# Changes to a minibinder against the thiosulfate sulfurtransferase GlpE

The target is thiosulfate sulfurtransferase GlpE from Methylococcaceae.

Target sequence: MSVASGWRRIEISELPQLLERDDLTIFDMRDEFSYQQEHMGGARYLSNANLEEMIMKTPRDKPVLIYCYHGNASQSGARIFADFGFREVYDLIGGYEGLRTALAAAAAEPAYA

Starting binder: SLSELIEEKSDELKGLTKSQAAVLIKSAAKNYGISLEEAAEYVIKHVPKYAERFSGFSKASNQ

A model of the two together, with the target as the first chain:
Amino acid sequence: MSVASGWRRIEISELPQLLERDDLTIFDMRDEFSYQQEHMGGARYLSNANLEEMIMKTPRDKPVLIYCYHGNASQSGARIFADFGFREVYDLIGGYEGLRTALAAAAAEPAYA
Amino acid sequence: SLSELIEEKSDELKGLTKSQAAVLIKSAAKNYGISLEEAAEYVIKHVPKYAERFSGFSKASNQ
């Protein structure tokens, strides 16, 4: 797999090393209403209507994470960014809802004293 | 245990909810192949950035 097509799907376990990077651009491909209600901090809304603009404005040599509801649509978005020469592109397996589920599961686990 | 570790380091993890810290620590341990204690220290170094990344995600207060 060449650097020129450097799209990779990641699991939640890889998020800590990605999220601590200051130069990360995050795109939210869910619908605009869902984005406005809540989204990852600093995430930008991405849709077919603004896709070309985001590709033109986003640094190609910096990391990009794209997520959607469940990890389906973000695969297409990530492929498009990689095809435009972005060197480090990720999409999240399970999407926003997968992360929400992991957080809810962690909150529900009882502490044993 | 992870929950005992988070309670022990609660002051250093301020800025993250317990669930956020748990997910981050467990994930870092798995990703880097390190102990939960080592993963907690890694997460602690980056708490401000992680808190920022989860700021729009957390619903800690009533609407």

Every structure described here, and every gain, loss or lack of effect, is a computational estimate rather than a measurement.

1. The first design combines Y42→Q, R53→M and K59→R. In the binder's third helix, Y42 hydrogen-bonds to target E20, while R53 bonds to the target backbone at L19, R21 and G41 and lies against L19, L24 and I26. K59, in the tail, has no lasting contact. With these changes, predicted binding weakens sharply. No reliable pose emerges, so the starting binder remains the parent sequence. Methionine cannot supply arginine's side-chain hydrogen bonds, a plausible cause, though any of the three changes could contribute.

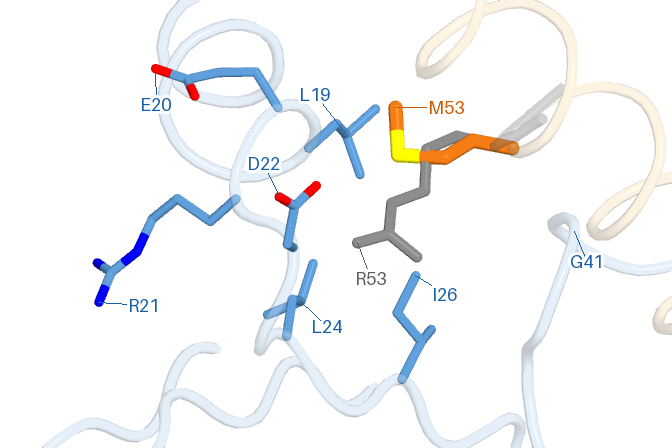
R53→M, overlaid on the earlier pose near target L19, R21 and G41, with the old side chain gray, the new one orange and target residues blue. These views use one predicted model apiece and draw its polar contacts as dashes; the text goes by what most predictions agree on, which may be fewer bonds.

2. N31→G removes a side chain in the binder's second helix that rests on target E14. Modeling suggests that the binder gains affinity, and this becomes the parent sequence. G31 only grazes target S13, but binder S27 now reaches target I12, and binder S3 reaches target Y112. Losing the side chain may let the helix settle more snugly.

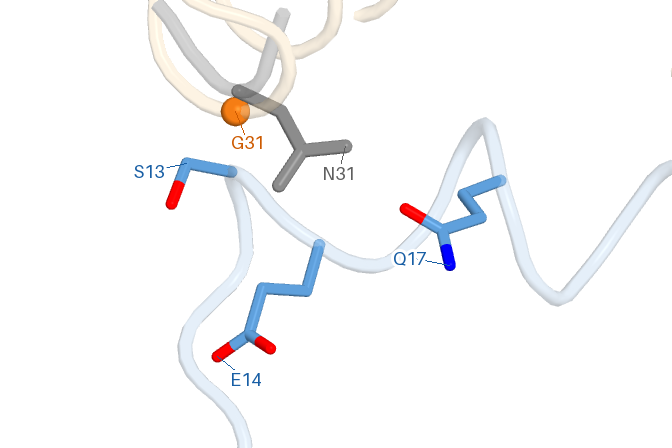
N31→G beside target S13, E14 and Q17.

3. K49→R is paired with R53→M. Binder K49 lies along target E20 and forms a salt bridge with D22, one turn from the backbone bonds of R53. On this prediction, the pair would make binding much weaker. The complex cannot be modeled with confidence, and the parent sequence stays. Arginine preserves the charge at 49, so suspicion falls more on M53, which design 1 also carried.

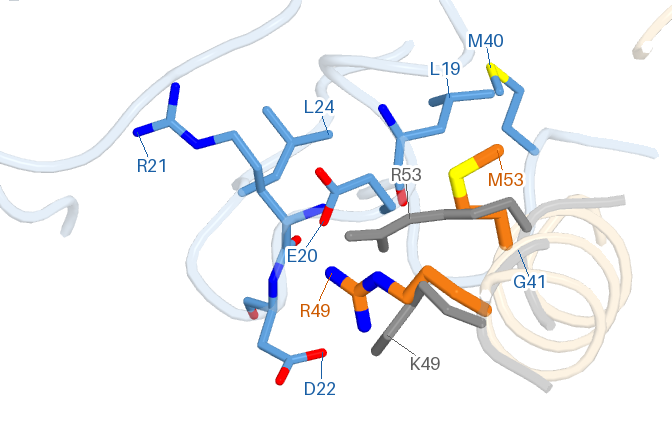
R53→M and K49→R, overlaid on the earlier pose near target L19, E20, R21 and D22.

4. L2→Q and Y32→L alter the first helix, where binder L2 touches target Y112, and the second, where Y32 touches target Q17. In this variant, the binder's predicted hold is far weaker, and neither change is kept. There is no dependable pose to inspect. A polar residue at 2 and a shorter one at 32 could each cost some packing.

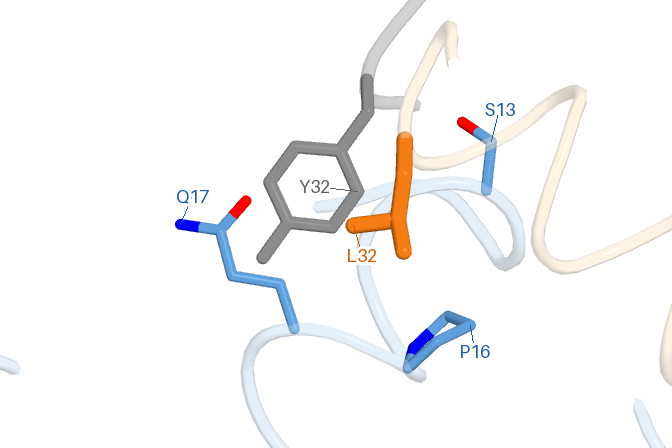
Y32→L, overlaid on the earlier pose near target S13, P16 and Q17.

5. G56→A adds a methyl group in the binder's tail, where glycine skims target E38, H39 and Y96. When introduced, it has essentially no effect on computed binding and is not carried forward. A56 rests against E38 while binder F57 loses target M40, so the two shifts may cancel.

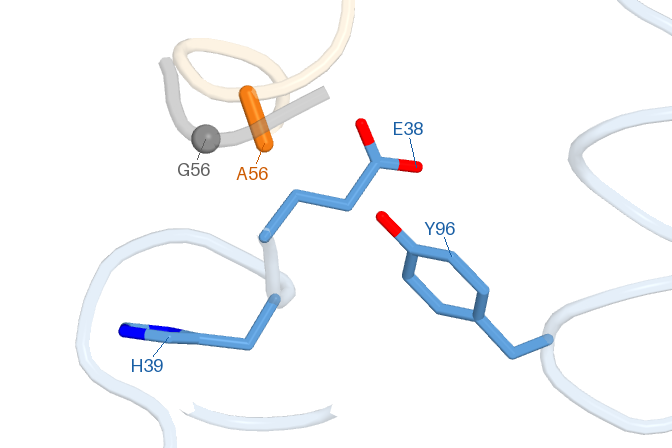
G56→A beside target E38, H39 and Y96.

6. Y42→F removes the hydroxyl from a binder ring that both touches and hydrogen-bonds to target E20. Once it is introduced, the modeled interaction persists about unaltered, and the parent sequence keeps tyrosine. F42 lies against target P16 and E20. The hydrogen bond appears dispensable here when the ring remains.

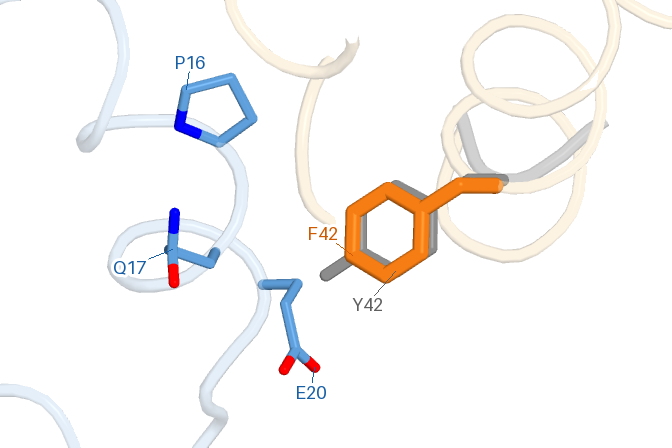
Y42→F beside target P16, Q17 and E20.

7. Next come S3→R, I6→L and R53→A. Binder S3 touches target A111 and Y112, I6 brushes Y112, and R53 reaches L19, R21, L24, I26 and G41. With these changes, predicted binding weakens, and the parent sequence stands. R3 keeps only A111, while L6 sits more firmly on Y112. A53 retains L19 contact and the main-chain bond to G41 but loses the other hydrogen bonds and the reach to L24 and I26, probably the main cost.

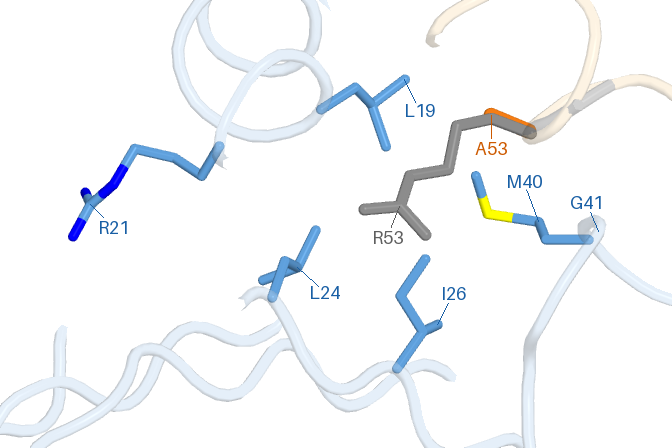
R53→A among target L19, R21, L24, I26 and G41.

8. L2→P, S55→P and G56→S change both ends of the binder. L2 rests on target Y112, S55 at the end of the third helix grazes G41, and G56 skims E38, H39 and Y96. Modeling suggests that the binder loses a great deal of affinity, so all three are dropped. P55 meets target M40, Y96 and L99, but P2 and S56 make no persistent contact. Proline restricts the backbone and may redirect the tail.

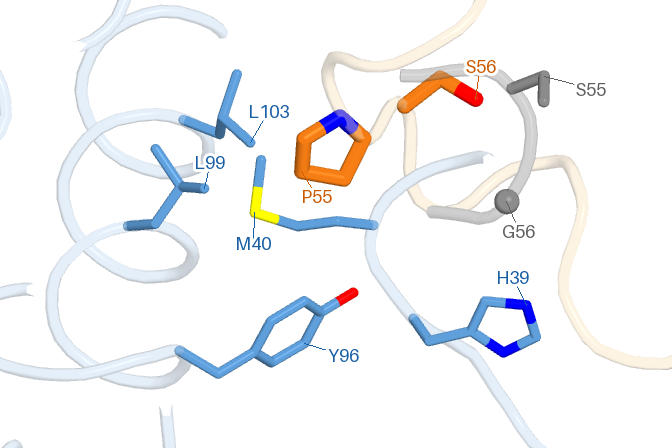
S55→P and G56→S near target H39, M40, Y96 and L99, with the old binder overlaid on the new pose.

9. S27→W and A28→W accompany R53→I. In the second helix, binder S27 fits against target I12, S13 and P16, and A28 against P16, while R53 bonds to the backbone around L19. On this prediction, binding would be far weaker, and the parent sequence is retained. No credible pose is found. Two tryptophans probably crowd a close-fitting surface, and isoleucine also gives up arginine's side-chain bonds.

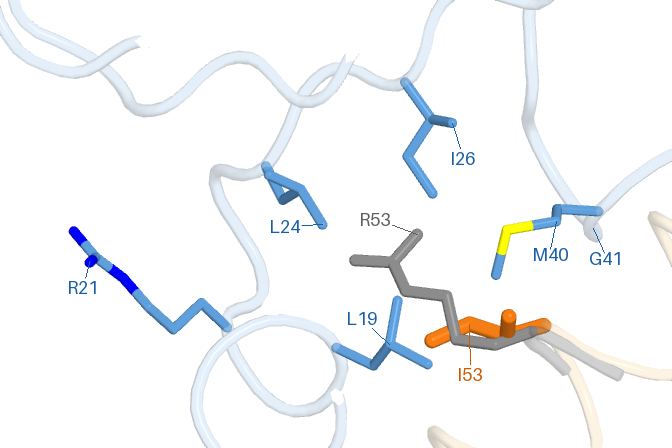
R53→I, overlaid on the earlier pose near target L19, R21, L24 and I26.

10. I6→V, F54→V and F57→L shrink three hydrophobic binder residues. I6 brushes target Y112, F54 covers L19, L99 and L103, and F57 covers M40, Y96, L99 and L103. In this variant, the modeled hold is much weaker, and the changes are discarded. The binder has no well-defined placement. Removing both rings at once may leave the target's hydrophobic patch underfilled.

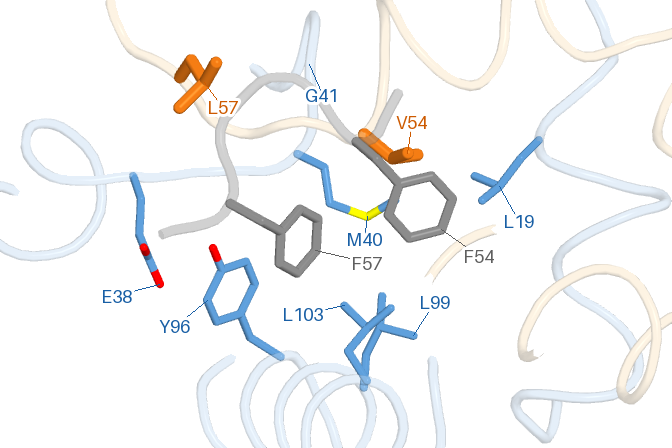
F57→L and F54→V, overlaid on the earlier pose near target L19, M40, Y96, L99 and L103.

11. L2→I swaps isomers at the binder position next to target Y112. When introduced, it leaves predicted binding about the same, and leucine stays. I2 still touches Y112, suggesting that this peripheral contact accepts either branching pattern.

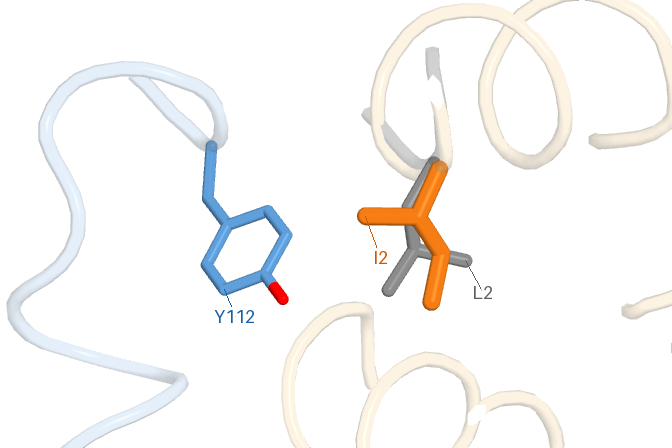
L2→I beside target Y112.

12. This design carries S27→H, H46→T and E52→Q. Binder S27 sits against target I12, S13 and P16, H46 leans on E20, and E52 grazes G41. Once these are introduced, the computed interaction weakens greatly, and the parent sequence is unchanged. No trustworthy pose results. Histidine, like tryptophan, may be too large at 27, although the lost ring at 46 could also matter.

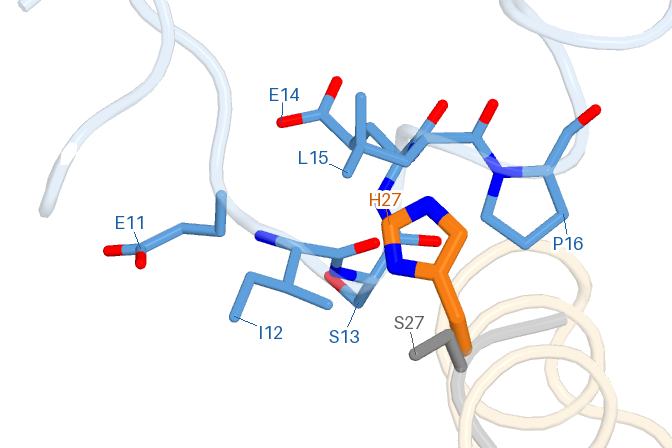
S27→H, overlaid on the earlier pose near target I12, S13 and P16.

13. V23→A is combined with G56→A. Binder V23, in the second helix, meets target A102 and L103, and G56 lightly touches E38, H39 and Y96. With this pair, predicted binding weakens severely, and neither is adopted. The model cannot place the binder reliably. Because G56→A alone was neutral, V23→A is the likely cause, presumably by leaving a gap against the target helix.

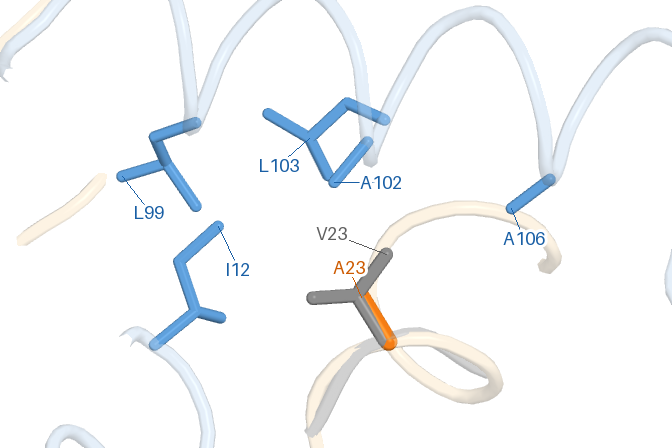
V23→A, overlaid on the earlier pose near target A102, L103 and A106.

14. L24→Y, Y32→H and H46→K replace the binder residues touching target P16, Q17 and E20, respectively. Modeling suggests that the binder loses much of its affinity, so the parent sequence stays. There is no convincing pose. Tyrosine may overfill the space beside P16, but the three effects cannot be separated.

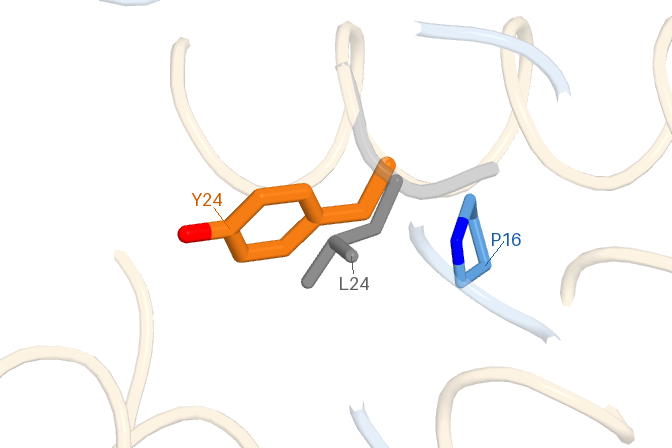
L24→Y, overlaid on the earlier pose near target P16.

15. L2→M and A28→Y change the binder's contacts with target Y112 and P16, respectively. On this prediction, they would make binding much weaker, and both are set aside. M2 loses Y112, while Y28 touches P16 and Q17. The hydrogen bond to target E20 passes from binder Y42 to H46. The large ring may displace the neighboring helices, though these contacts do not fully explain the size of the loss.

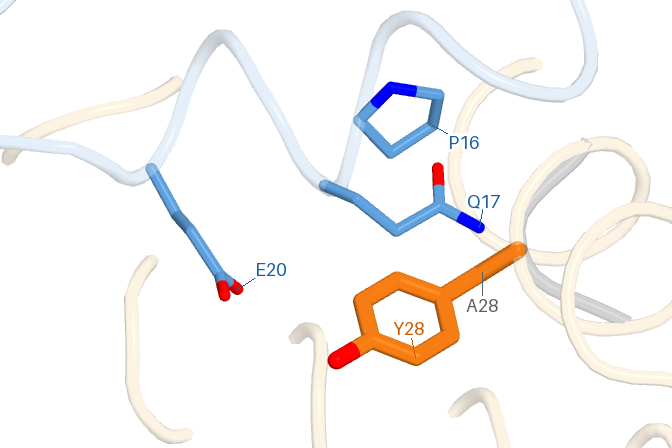
A28→Y beside target P16, Q17 and E20.

16. L2→H comes with R53→Q, altering the binder's contact with target Y112 and its bonds to the backbone of L19 and R21. In this variant, the predicted hold is far weaker, and the parent sequence remains. The pose is too uncertain to read. Glutamine can donate hydrogen bonds but may lack the reach and charge of arginine, and H2 may share the blame.

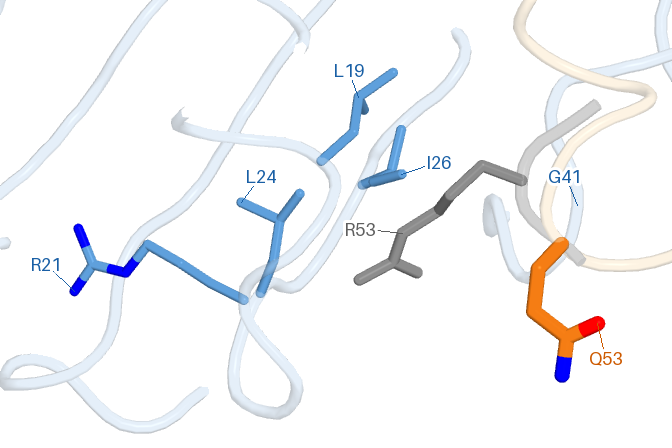
R53→Q, overlaid on the earlier pose near target L19, R21 and G41.

17. S27→A, Y50→F and K59→N are made together. Binder S27 fits against target I12, S13 and P16. Y50 lies over P16, L19 and E20 and hydrogen-bonds to the P16 backbone, and K59 has no stable partner. When introduced, the three improve predicted binding, giving a new parent sequence. A27 and F50 keep the same neighbors, and N59 brushes target E38. Binder Y42 takes over the bond to P16, and Y32 and H46 bond to E20, although L2 and S3 lose Y112. Shedding two hydroxyls may suit this largely nonpolar surface, but no change is tested alone.

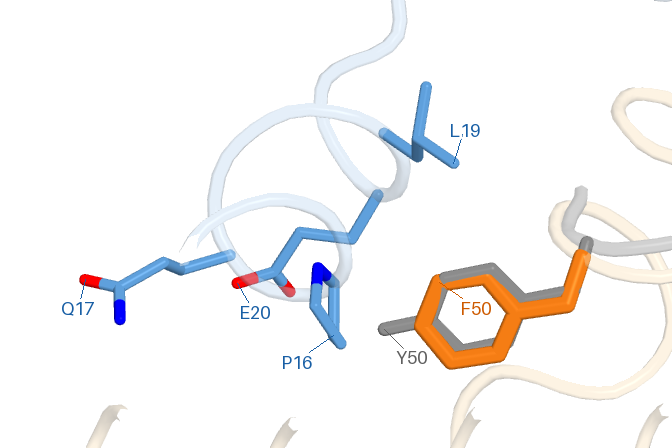
Y50→F beside target P16, L19 and E20.

18. E4→K reverses a charge in the binder's first helix, at a position with no regular target contact. Once it is introduced, the modeled interaction persists much as before, and the change is not kept. K4 also makes no lasting contact. Binder L2 and A22 pick up target Y112, evidently to little effect.

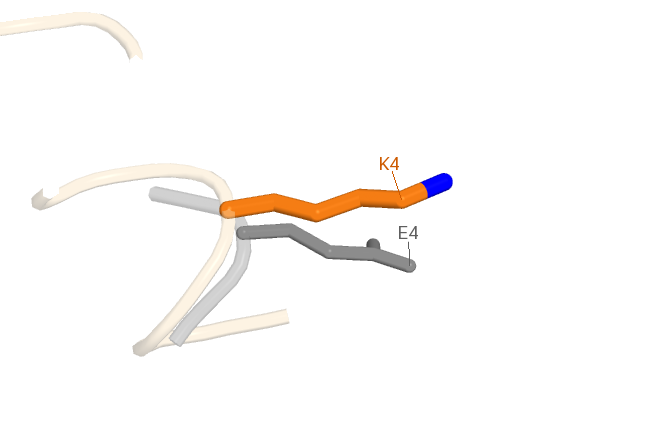
E4→K, with no target residue close enough to be drawn.

19. Y32→M is paired with F57→V. Binder Y32 touches target Q17 and hydrogen-bonds to E20, and F57 covers M40, Y96, L99 and L103. With these changes, predicted binding improves, and both are kept. M32 retains Q17 without the bond to E20. V57 retains M40, Y96 and L103, and binder S58 gains a backbone hydrogen bond to target E38. With F54 still in place, unlike in design 10, a smaller residue at 57 may let the tail lie closer, though M32 could equally contribute.

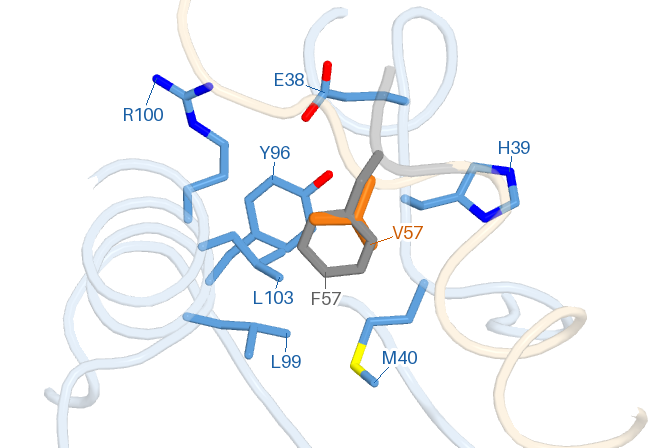
F57→V among target E38, M40, Y96 and L103.

Design 19 is the best overall, with a confidently modeled interface and predicted binding far better than the start. It carries S27→A, N31→G, Y32→M, Y50→F, F57→V and K59→N.

Final binder: SLSELIEEKSDELKGLTKSQAAVLIKAAAKGMGISLEEAAEYVIKHVPKFAERFSGVSNASNQ

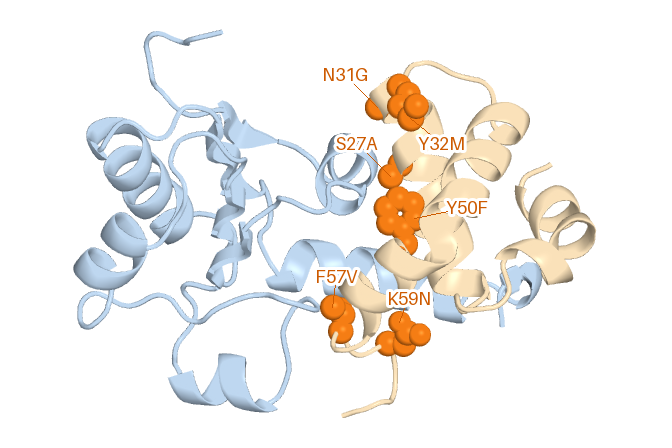
The final complex, with the target pale blue, the binder pale orange and side chains that differ from the start as orange spheres.

The predictions favor a binder that covers the target's hydrophobic surface around P16, L19, L99 and L103. In the second helix, that means valine at 23 against target A102 and L103, leucine at 24 against P16, and small residues at 27, 28 and 31. In the third, it means phenylalanines at 50 and 54, with valine sufficient at 57 in the final setting, where the tail's backbone bonds to target E38 and H39.

Among polar contacts, the predictions most favor keeping binder R53 against the target backbone at L19 and R21, since every design replacing it fares worse, although it is never changed alone. Binder K49 pairs with target D22, and Y42 and H46 with E20, though the Y42 hydroxyl is dispensable where tested. The first helix's contacts with target Y112 come and go and seem secondary. The changes to avoid, on these predictions, are replacing R53, trimming V23, placing bulky rings at 24, 27 or 28, and shrinking 54 and 57 together, with the caution that this evidence comes from combined changes.